The target is a HEPN domain-containing protein from Bacillota.

Target sequence: MLPENRQALMRYRLSMAKERLDSSKLLLEHASYKDSIGRSYYAMFTAVRAILALDGVDFKKHAGVISYFQREYVKTKIFDVKYSKYLSQAFQIRNNTDYADFFVVSEGEAEEQYERAQDFYKAIARYLIERNTES

Starting binder sequence: MTRKEAIEEMKRRLQAFMQELLNVNLAVGRYAKLVGDKEEVEKLFSPIGDIRTAAFRLQTAILDLPEE

A model of the two together, with the target as the first chain:
């Protein structure tokens, strides 16, 4: 993928991540806690895929995307270790979606995951701005 | 027992605890479907969330331990 195409894909994915973050907040405000917590995960996951767009890589499974971020961006101290924990814990919650009819989410949990997703998104967005201005 | 072995034991036990917490959550969810999300059912949701949140805090603390 040419660098210009990578940047376009990165910007598209970052905008998608923002939309998912905004949807999470709206759902939280309407007491749709299970749906809100799902959107918070996908906001973080999609923000990581914006980084992957610039690296020219992709993975079929969510675990592959998460493992790549942890190995290439957290172990290398580009991002604080808290962001690896935010993403992995959100992924653990998402893995319970197979039990969606019976899985219960509290208001406090949905609030915390939204706040984490907001922090995560801002860190990724800042990194991507700095990376592109230094090229 | 080494420090690393002690940390791995904590991880294994916490993982098993998280699995049992999921089983409790699913049982509560099935009960909630039977009674239709009444006030008494909502009293179960917040404690489950609090336990899960605390378990994730413990998971974070264990992952931050030095292995040596």
């Amino acid at each position: 993928m040419l660098p210009e195409n990578r940047q376009a894909l990165m910007r598209y994915r970052l905008s998608m991540a923002k939309e998912r973050l905004d949807s999470s907040k709206l759902l939280l405000e309407h007491a749709s806690y299970k749906d809100s917590i799902g959107r918070s995960y996908y906001a973080m996951f999609t923000a990581v895929r914006a980084i992957l767009a610039l690296d020219g890589v992709d993975f079929k499974k969510h675990a592959g995307v998460i493992s790549y971020f942890q190995r290439e961006y957290v172990k290398t101290k580009i991002f604080d270790v808290k962001y690896s924990k935010y993403l992995s814990q959100a992924f653990q919650i998402r893995n319970n979606t197979d039990y969606a009819d019976f899985f219960v989410v509290s208001e406090g949990e949905a609030e915390e995951q939204y706040e984490r997703a907001q922090d995560f998104y801002k860190a990724i967005a800042r990194y991507l701005i700095e990376r592109n201005t230094e090229s | 027992m080494t420090r690393k072995e002690a940390i791995e034991e904590m991880k294994r036990r916490l993982q098993a605890f998280m699995q049992e917490l999921l089983n409790v959550n699913l049982a509560v969810g099935r009960y909630a479907k039977l009674v239709g999300d009444k006030e008494e059912v909502e009293k179960l949701f917040s404690p489950i969330g609090d336990i899960r949140t605390a378990a994730f805090r413990l998971q974070t603390a264990i992952l931050d331990l030095p292995e040596e």

All structures and outcomes here are predictions, and none has been checked by experiment.

## Mutant 1: R52N+T60Q

R52N+T60Q is predicted to bind worse than the starting design, our first baseline. The binder's Arg52, on helix 2, rests against target Phe103, hydrogen-bonds to the backbone of Val104 and forms a salt bridge with Glu109. Binder Thr60 meets target Lys85 and hydrogen-bonds to Gln89. The mutant cannot be placed reliably on the target. Asparagine lacks arginine's reach and charge, a plausible cost, though either change could be responsible.

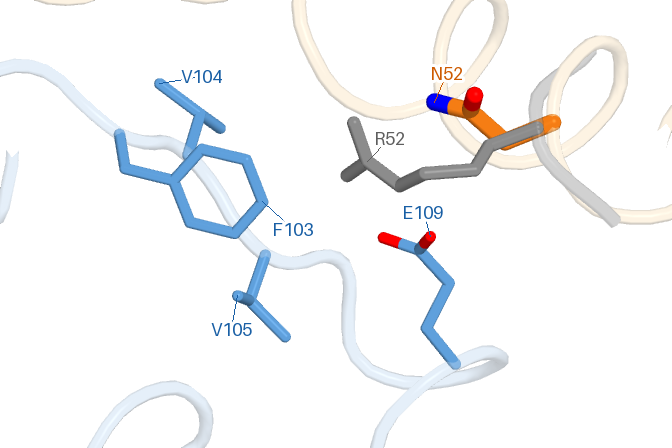
R52N laid onto the baseline pose, with the old side chain in gray, the new one in orange and target Phe103, Val104, Val105 and Glu109 in blue. Dashes in these pictures mark polar contacts in a single prediction; the description keeps to bonds found in a majority of the models.

## Mutant 2: G49R+F56E

The calculation strongly disfavors G49R+F56E. On binder helix 2, Gly49 only grazes target Ser106 and Glu109, while Phe56 lies against Gln89, Gln92 and Ile93 and makes a backbone hydrogen bond to Gln89. No dependable binding mode emerges. Arginine may crowd a tight spot, and glutamate puts a charge where a ring covered a partly hydrophobic patch.

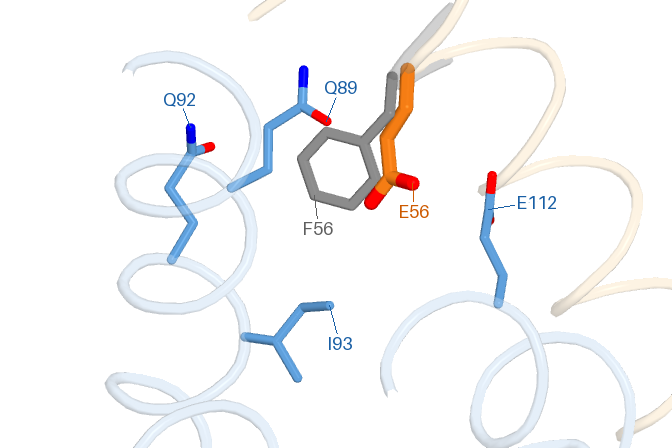
F56E laid onto the baseline pose, near target Gln89, Gln92, Ile93 and Glu112.

## Mutant 3: F56R

F56R is predicted to be damaging. The model no longer settles on a binding position, and this time the substitution of Phe56 is the only change. A flexible, charged arginine is probably a poor replacement for a flat ring against target Ile93 and the neighboring glutamines.

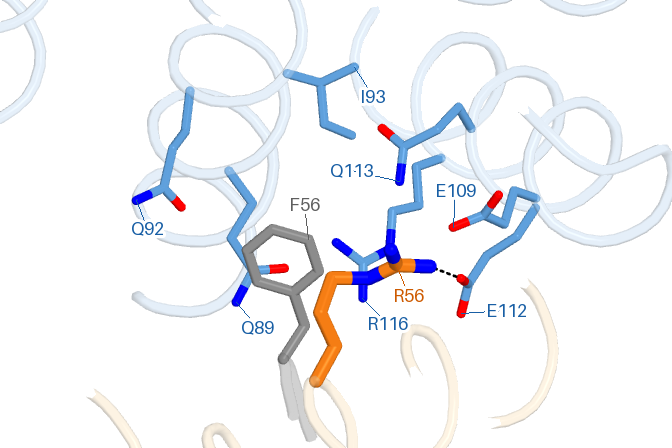
F56R with target Gln89, Gln92, Ile93, Glu109, Glu112, Gln113 and Arg116.

## Mutant 4: S46Q+R52N

S46Q+R52N underperforms badly in silico. The binder's Ser46, on helix 2, has only a glancing contact with target Ser106, whereas Arg52 ties the target's loop to its Glu109. The mutant's placement is uncertain. Both mutants carrying Asn52 have now lost ground, which points toward the arginine, although the bulkier Gln46 may add a penalty.

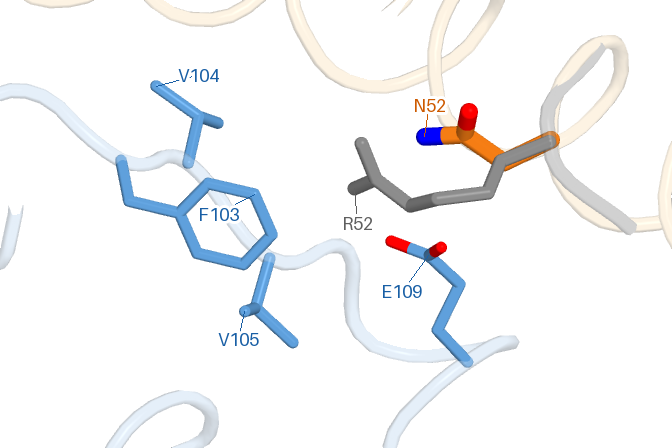
R52N laid onto the baseline pose, beside target Phe103, Val104, Val105 and Glu109.

## Mutant 5: L22H+D64S

L22H+D64S is predicted to be deleterious. Leu22, on binder helix 1, nestles against target Asn96 and Phe103, and Asp64, on helix 2, forms a salt bridge with target Lys85. Histidine is more polar than leucine, and serine cannot supply aspartate's charge. With no trustworthy model of the complex, these possible costs cannot be separated.

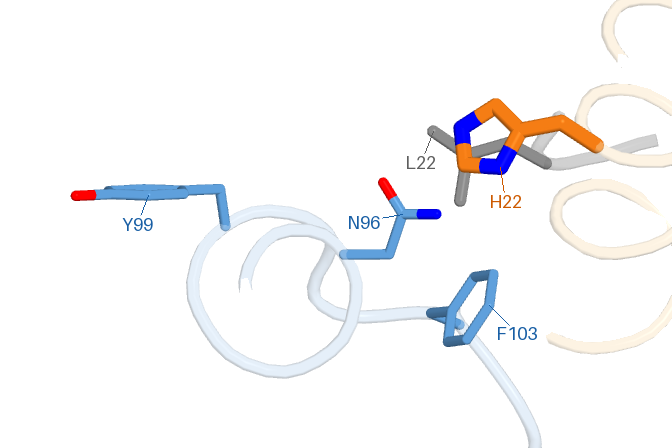
L22H beside target Asn96, Tyr99 and Phe103.

## Mutant 6: F56Y

F56Y is disfavored by the calculation. Tyrosine keeps the binder's aromatic ring and adds just a hydroxyl, yet the binding position becomes uncertain. The patch formed by target Gln89, Gln92 and Ile93 may have no room or partner for that group. Together with the arginine result, this suggests a preference for a nonpolar ring.

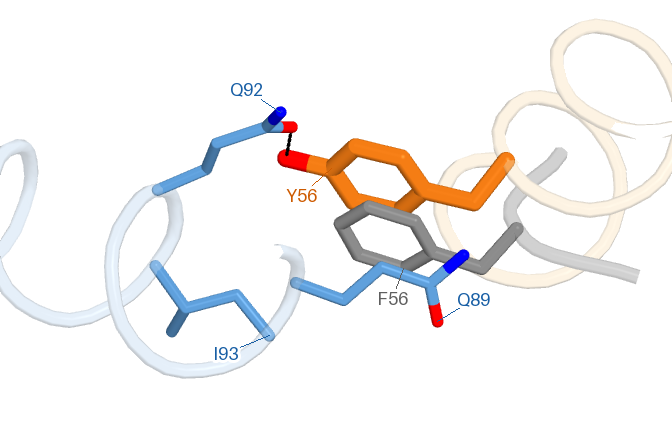
F56Y with target Gln89, Gln92 and Ile93.

## Mutant 7: E42R+S46A

E42R+S46A is predicted to be advantageous and becomes the baseline. Neither glutamate nor arginine at binder position 42, on helix 2, holds a steady target contact here, and Ala46 brushes target Ser106 much as serine did. Binder Arg52 now also leans against target Glu109. These contacts explain little. Alanine may stabilize the helix, or the charge reversal may suit the target's nearby acidic residues.

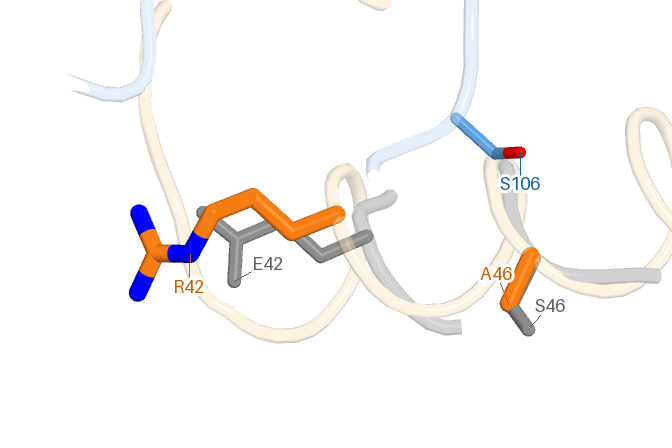
S46A and E42R, with target Ser106.

## Mutant 8: T60S

T60S outperforms the baseline in silico and is carried forward. The binder's Ser60 keeps threonine's contact with target Lys85 and its hydrogen bond to Gln89, and adds a backbone hydrogen bond to Lys85. Binder Arg52 loses its recent extra packing against Glu109. Dropping a methyl group while keeping the hydroxyl may let the two helices sit more snugly.

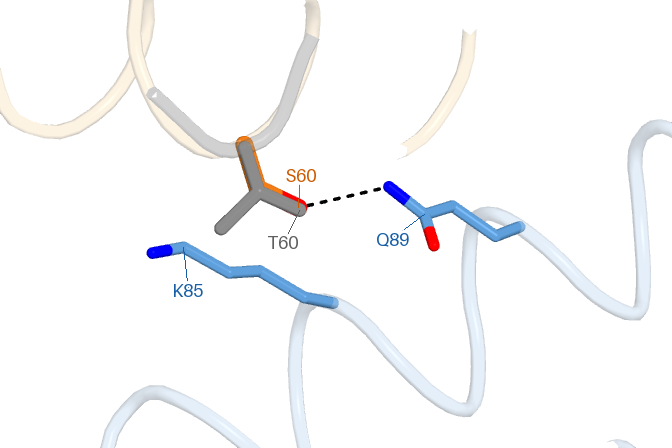
T60S beside target Lys85 and Gln89.

## Mutant 9: S60E

S60E is predicted to bind worse. The binder's Glu60 touches target Lys85 and Gln89 and still hydrogen-bonds to Gln89, but the backbone bond to Lys85 disappears. Its neighbors suffer too: binder Phe56 and Gln59 lose their hydrogen bonds to Gln89, and Leu63 comes away from Lys85. An acid near a lysine looks attractive, but no salt bridge forms, and the longer side chain seems to disturb the local fit.

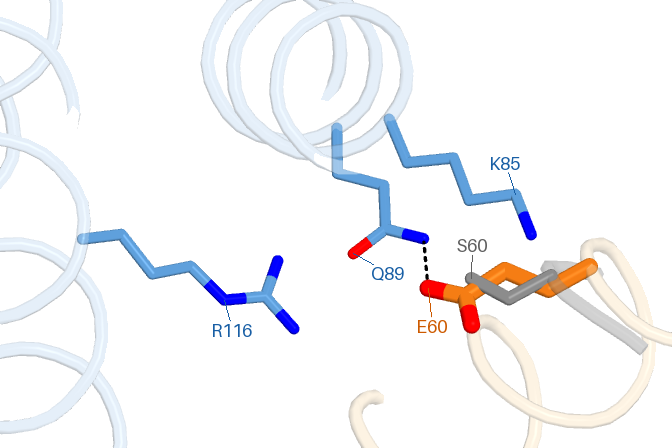
S60E with target Lys85, Gln89 and Arg116.

## Mutant 10: T53R

The calculation favors T53R, which joins the baseline. Thr53, on binder helix 2, hardly reaches target Glu109 and Glu112. Arginine lies along Gly108, Glu109 and Glu112 and forms a salt bridge with Glu112. Its length and positive charge appear well matched to this acidic stretch of helix.

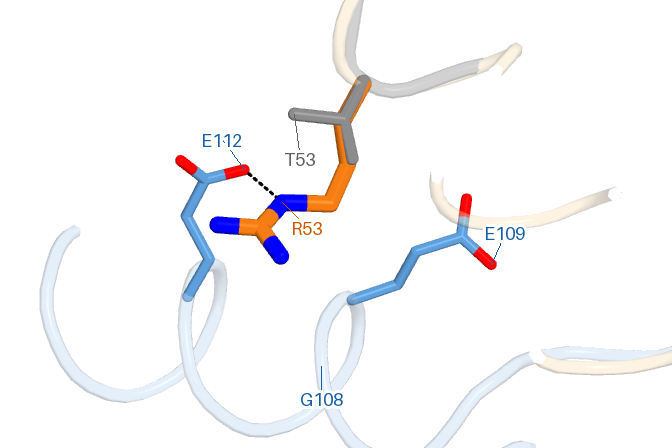
T53R with target Gly108, Glu109 and Glu112.

## Mutant 11: L26N

L26N underperforms in silico. In the current baseline, Leu26 on binder helix 1 sits against the target's loop at Ala100, Phe102 and Phe103. Asparagine only skims those residues. Binder Asn25 gains a hydrogen bond to the backbone of Phe102, but that apparently does not repay the lost hydrophobic contact.

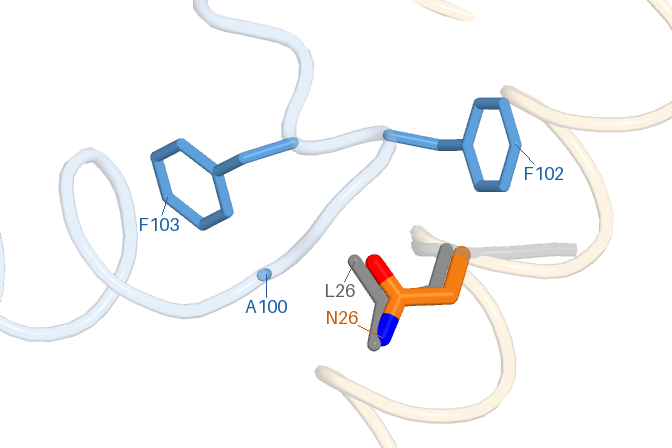
L26N beside target Ala100, Phe102 and Phe103.

## Mutant 12: L26N+R30E

L26N+R30E is predicted to be highly damaging. The binder's Asn26 again makes only faint contact with the loop. One turn along, Arg30 rests on target Phe102, while its replacement, Glu30, sits near the like-charged Asp101.

The interface rearranges. Binder Ala32 meets Phe102, Lys33 pairs with Asp101 and Asn25 bonds to the Phe102 backbone. However, Asn25 loses its hold on Phe103 and Val104, and Ser60 its packing against Lys85. The drop is larger than with L26N alone, so Glu30 adds a cost in this setting, possibly through repulsion.

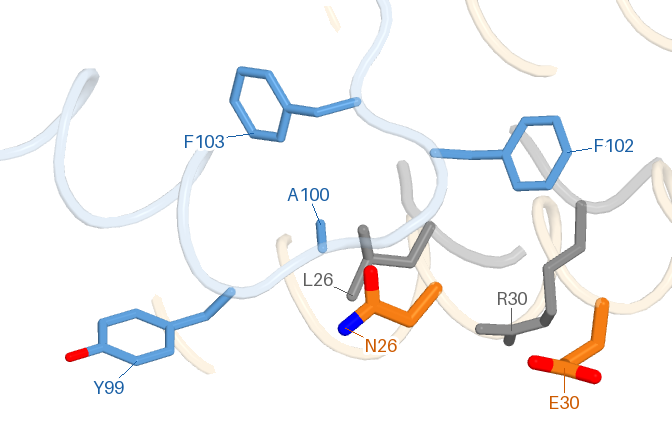
L26N and R30E with target Tyr99, Ala100, Phe102 and Phe103.

## Mutant 13: N25F+S60T

N25F+S60T is predicted to bind far worse. The binder's Asn25 fits against target Phe103 and Val104 and hydrogen-bonds to the Val104 backbone, which a phenylalanine side chain cannot do. S60T undoes an earlier gain beside target Lys85. The mutant has no reliable placement. Since earlier designs dock with Thr60, the bulky Phe25 is the likelier cause, though it is not tested alone.

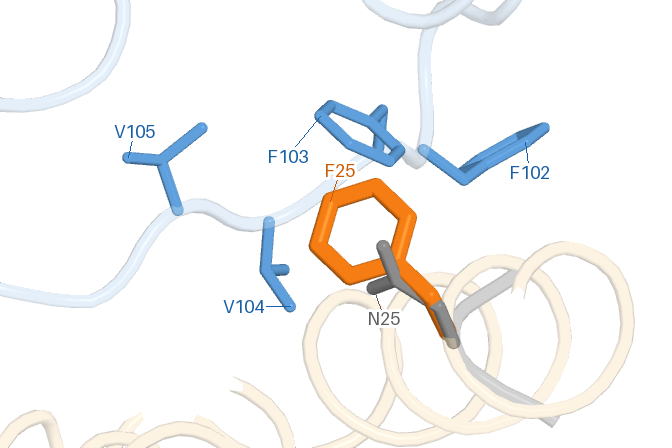
N25F laid onto the baseline pose, beside target Phe102, Phe103, Val104 and Val105.

## Mutant 14: L22S+S60G

L22S+S60G is predicted to be deleterious. The binder's Ser22 hydrogen-bonds to target Asn96 but gives up leucine's packing against Asn96 and Phe103. Binder Gly60 retains the backbone bond to target Lys85, while losing serine's packing there and its hydrogen bond to Gln89. Both changes strip material from the interface, and either could explain the decline.

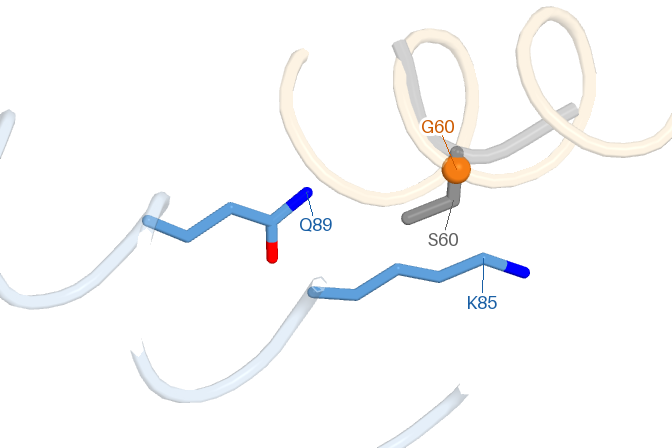
S60G beside target Lys85 and Gln89.

## Mutant 15: L22Q+R30E

The calculation disfavors L22Q+R30E. The binder's Gln22 still lies against target Asn96 and Phe103, but Glu30 loses arginine's contact with Phe102. Binder Leu26 also leaves Phe102, as Ala32 and Phe45 meet that ring and Ile48 meets Val104. A polar amide may suit Phe103 less well than leucine does, though the pair of changes leaves the cause open.

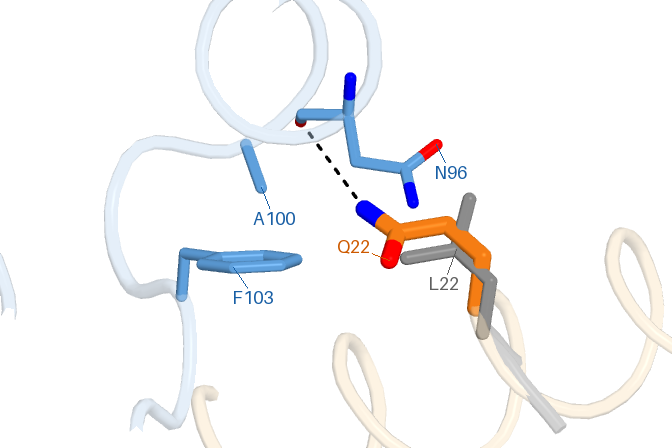
L22Q with target Asn96, Ala100 and Phe103.

## Mutant 16: K11Y+L44R

K11Y+L44R is predicted to be beneficial and becomes the baseline. Neither binder position, 11 on helix 1 or 44 on helix 2, contacts the target steadily before or after. The differences appear elsewhere: target Phe102 trades binder Leu26 and Arg30 for Val28 and Ala32, and its backbone gains a hydrogen bond from Asn25. Binder Phe45 loses contact with Val104. The effect looks indirect, and the contacts do not reveal which change produces it.

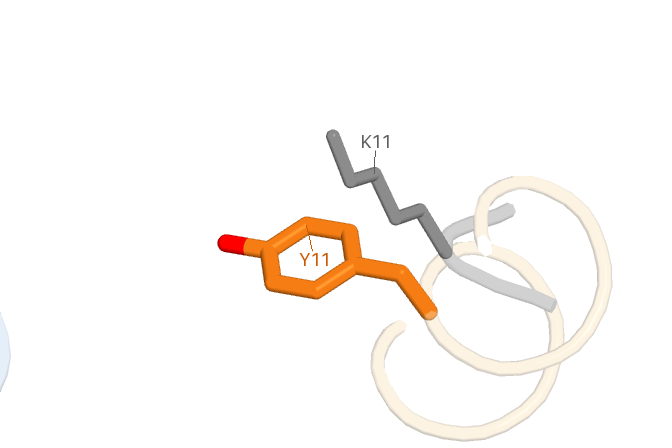
K11Y, with no target residue close enough to be drawn.

## Mutant 17: E9Q+L26N

E9Q+L26N is predicted to be tolerated, with no real gain, so the baseline stays. Binder position 9, on helix 1, has no steady target contact with either side chain. Leu26 now rests only against target Ala100, and Asn26 grazes Ala100 and Phe102. With leucine no longer covering the phenylalanines, there is probably less to lose than before, although a compensating effect of E9Q cannot be excluded.

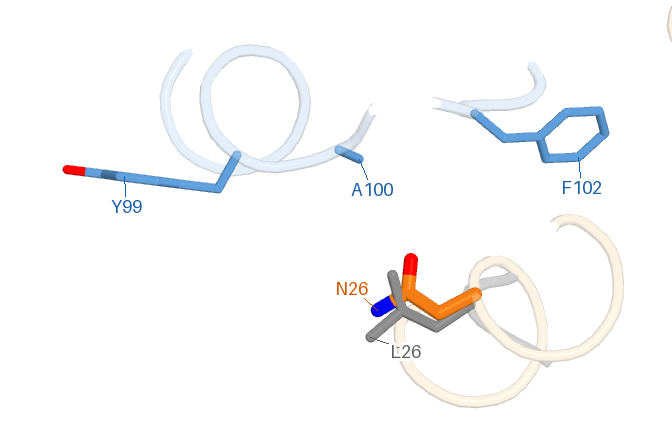
L26N beside target Tyr99, Ala100 and Phe102.

## Mutant 18: R30E

R30E is predicted to be neutral and is not kept. The binder's Arg30 has already left target Phe102, and Glu30 makes no lasting contact either. A change that added a penalty in the earlier arrangement seems harmless once the position is out of the interface.

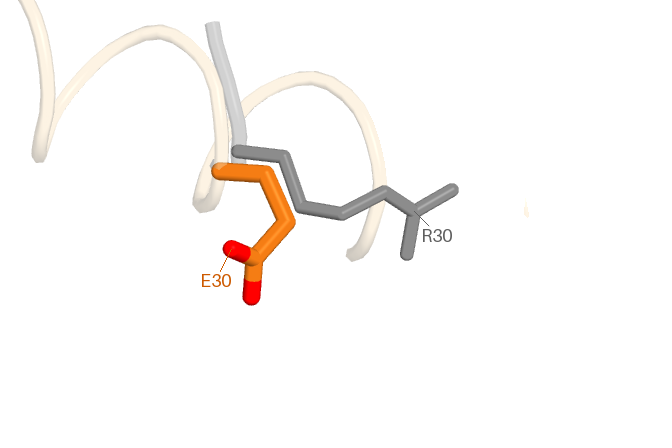
R30E, with no target residue near enough to be shown.

## What this target wants

The best design carries K11Y+E42R+L44R+S46A+T53R+T60S. It is predicted to bind far better than the start, with a confidently modelled interface.

Final binder sequence: MTRKEAIEEMYRRLQAFMQELLNVNLAVGRYAKLVGDKEEVRKRFAPIGDIRRAAFRLQSAILDLPEE

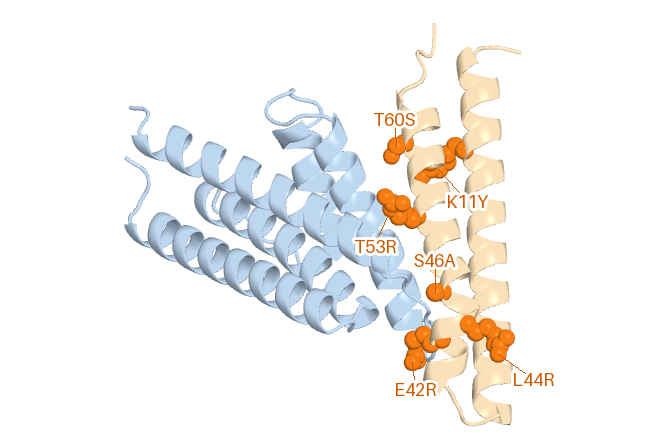
The final complex, with the target in pale blue, the binder in pale orange and side chains that differ from the start as orange spheres.

At the target's loop, the predictions favor nonpolar cover combined with hydrogen bonds to the backbone. Binder Leu22 meets Asn96 and Phe103, while the compact amide of Asn25 bonds to the backbones of Phe102 and Val104. In the final model, binder Val28, Ala32 and Arg42 surround Phe102, Ile48 touches Val104 and Asp50 hydrogen-bonds to Ser106.

Along the target's helices, they favor long, positive side chains at binder positions 52 and 53, paired with Glu109 and Glu112, and phenylalanine at 56 against Gln89, Gln92 and Ile93. Position 60 does best with serine, whose small side chain joins Gln59 in bonding to target Gln89. Binder Leu63 and Asp64 meet target Lys85 with packing and a salt bridge.

The calculations argue against arginine or tyrosine at binder position 56 and glutamate or threonine at 60. On evidence from paired changes only, they also discourage shortening Arg52, enlarging Asn25 or making position 22 polar. Asparagine at 26 and glutamate at 30 are best avoided while those positions cover target Phe102, and appear tolerated once other residues take over that job.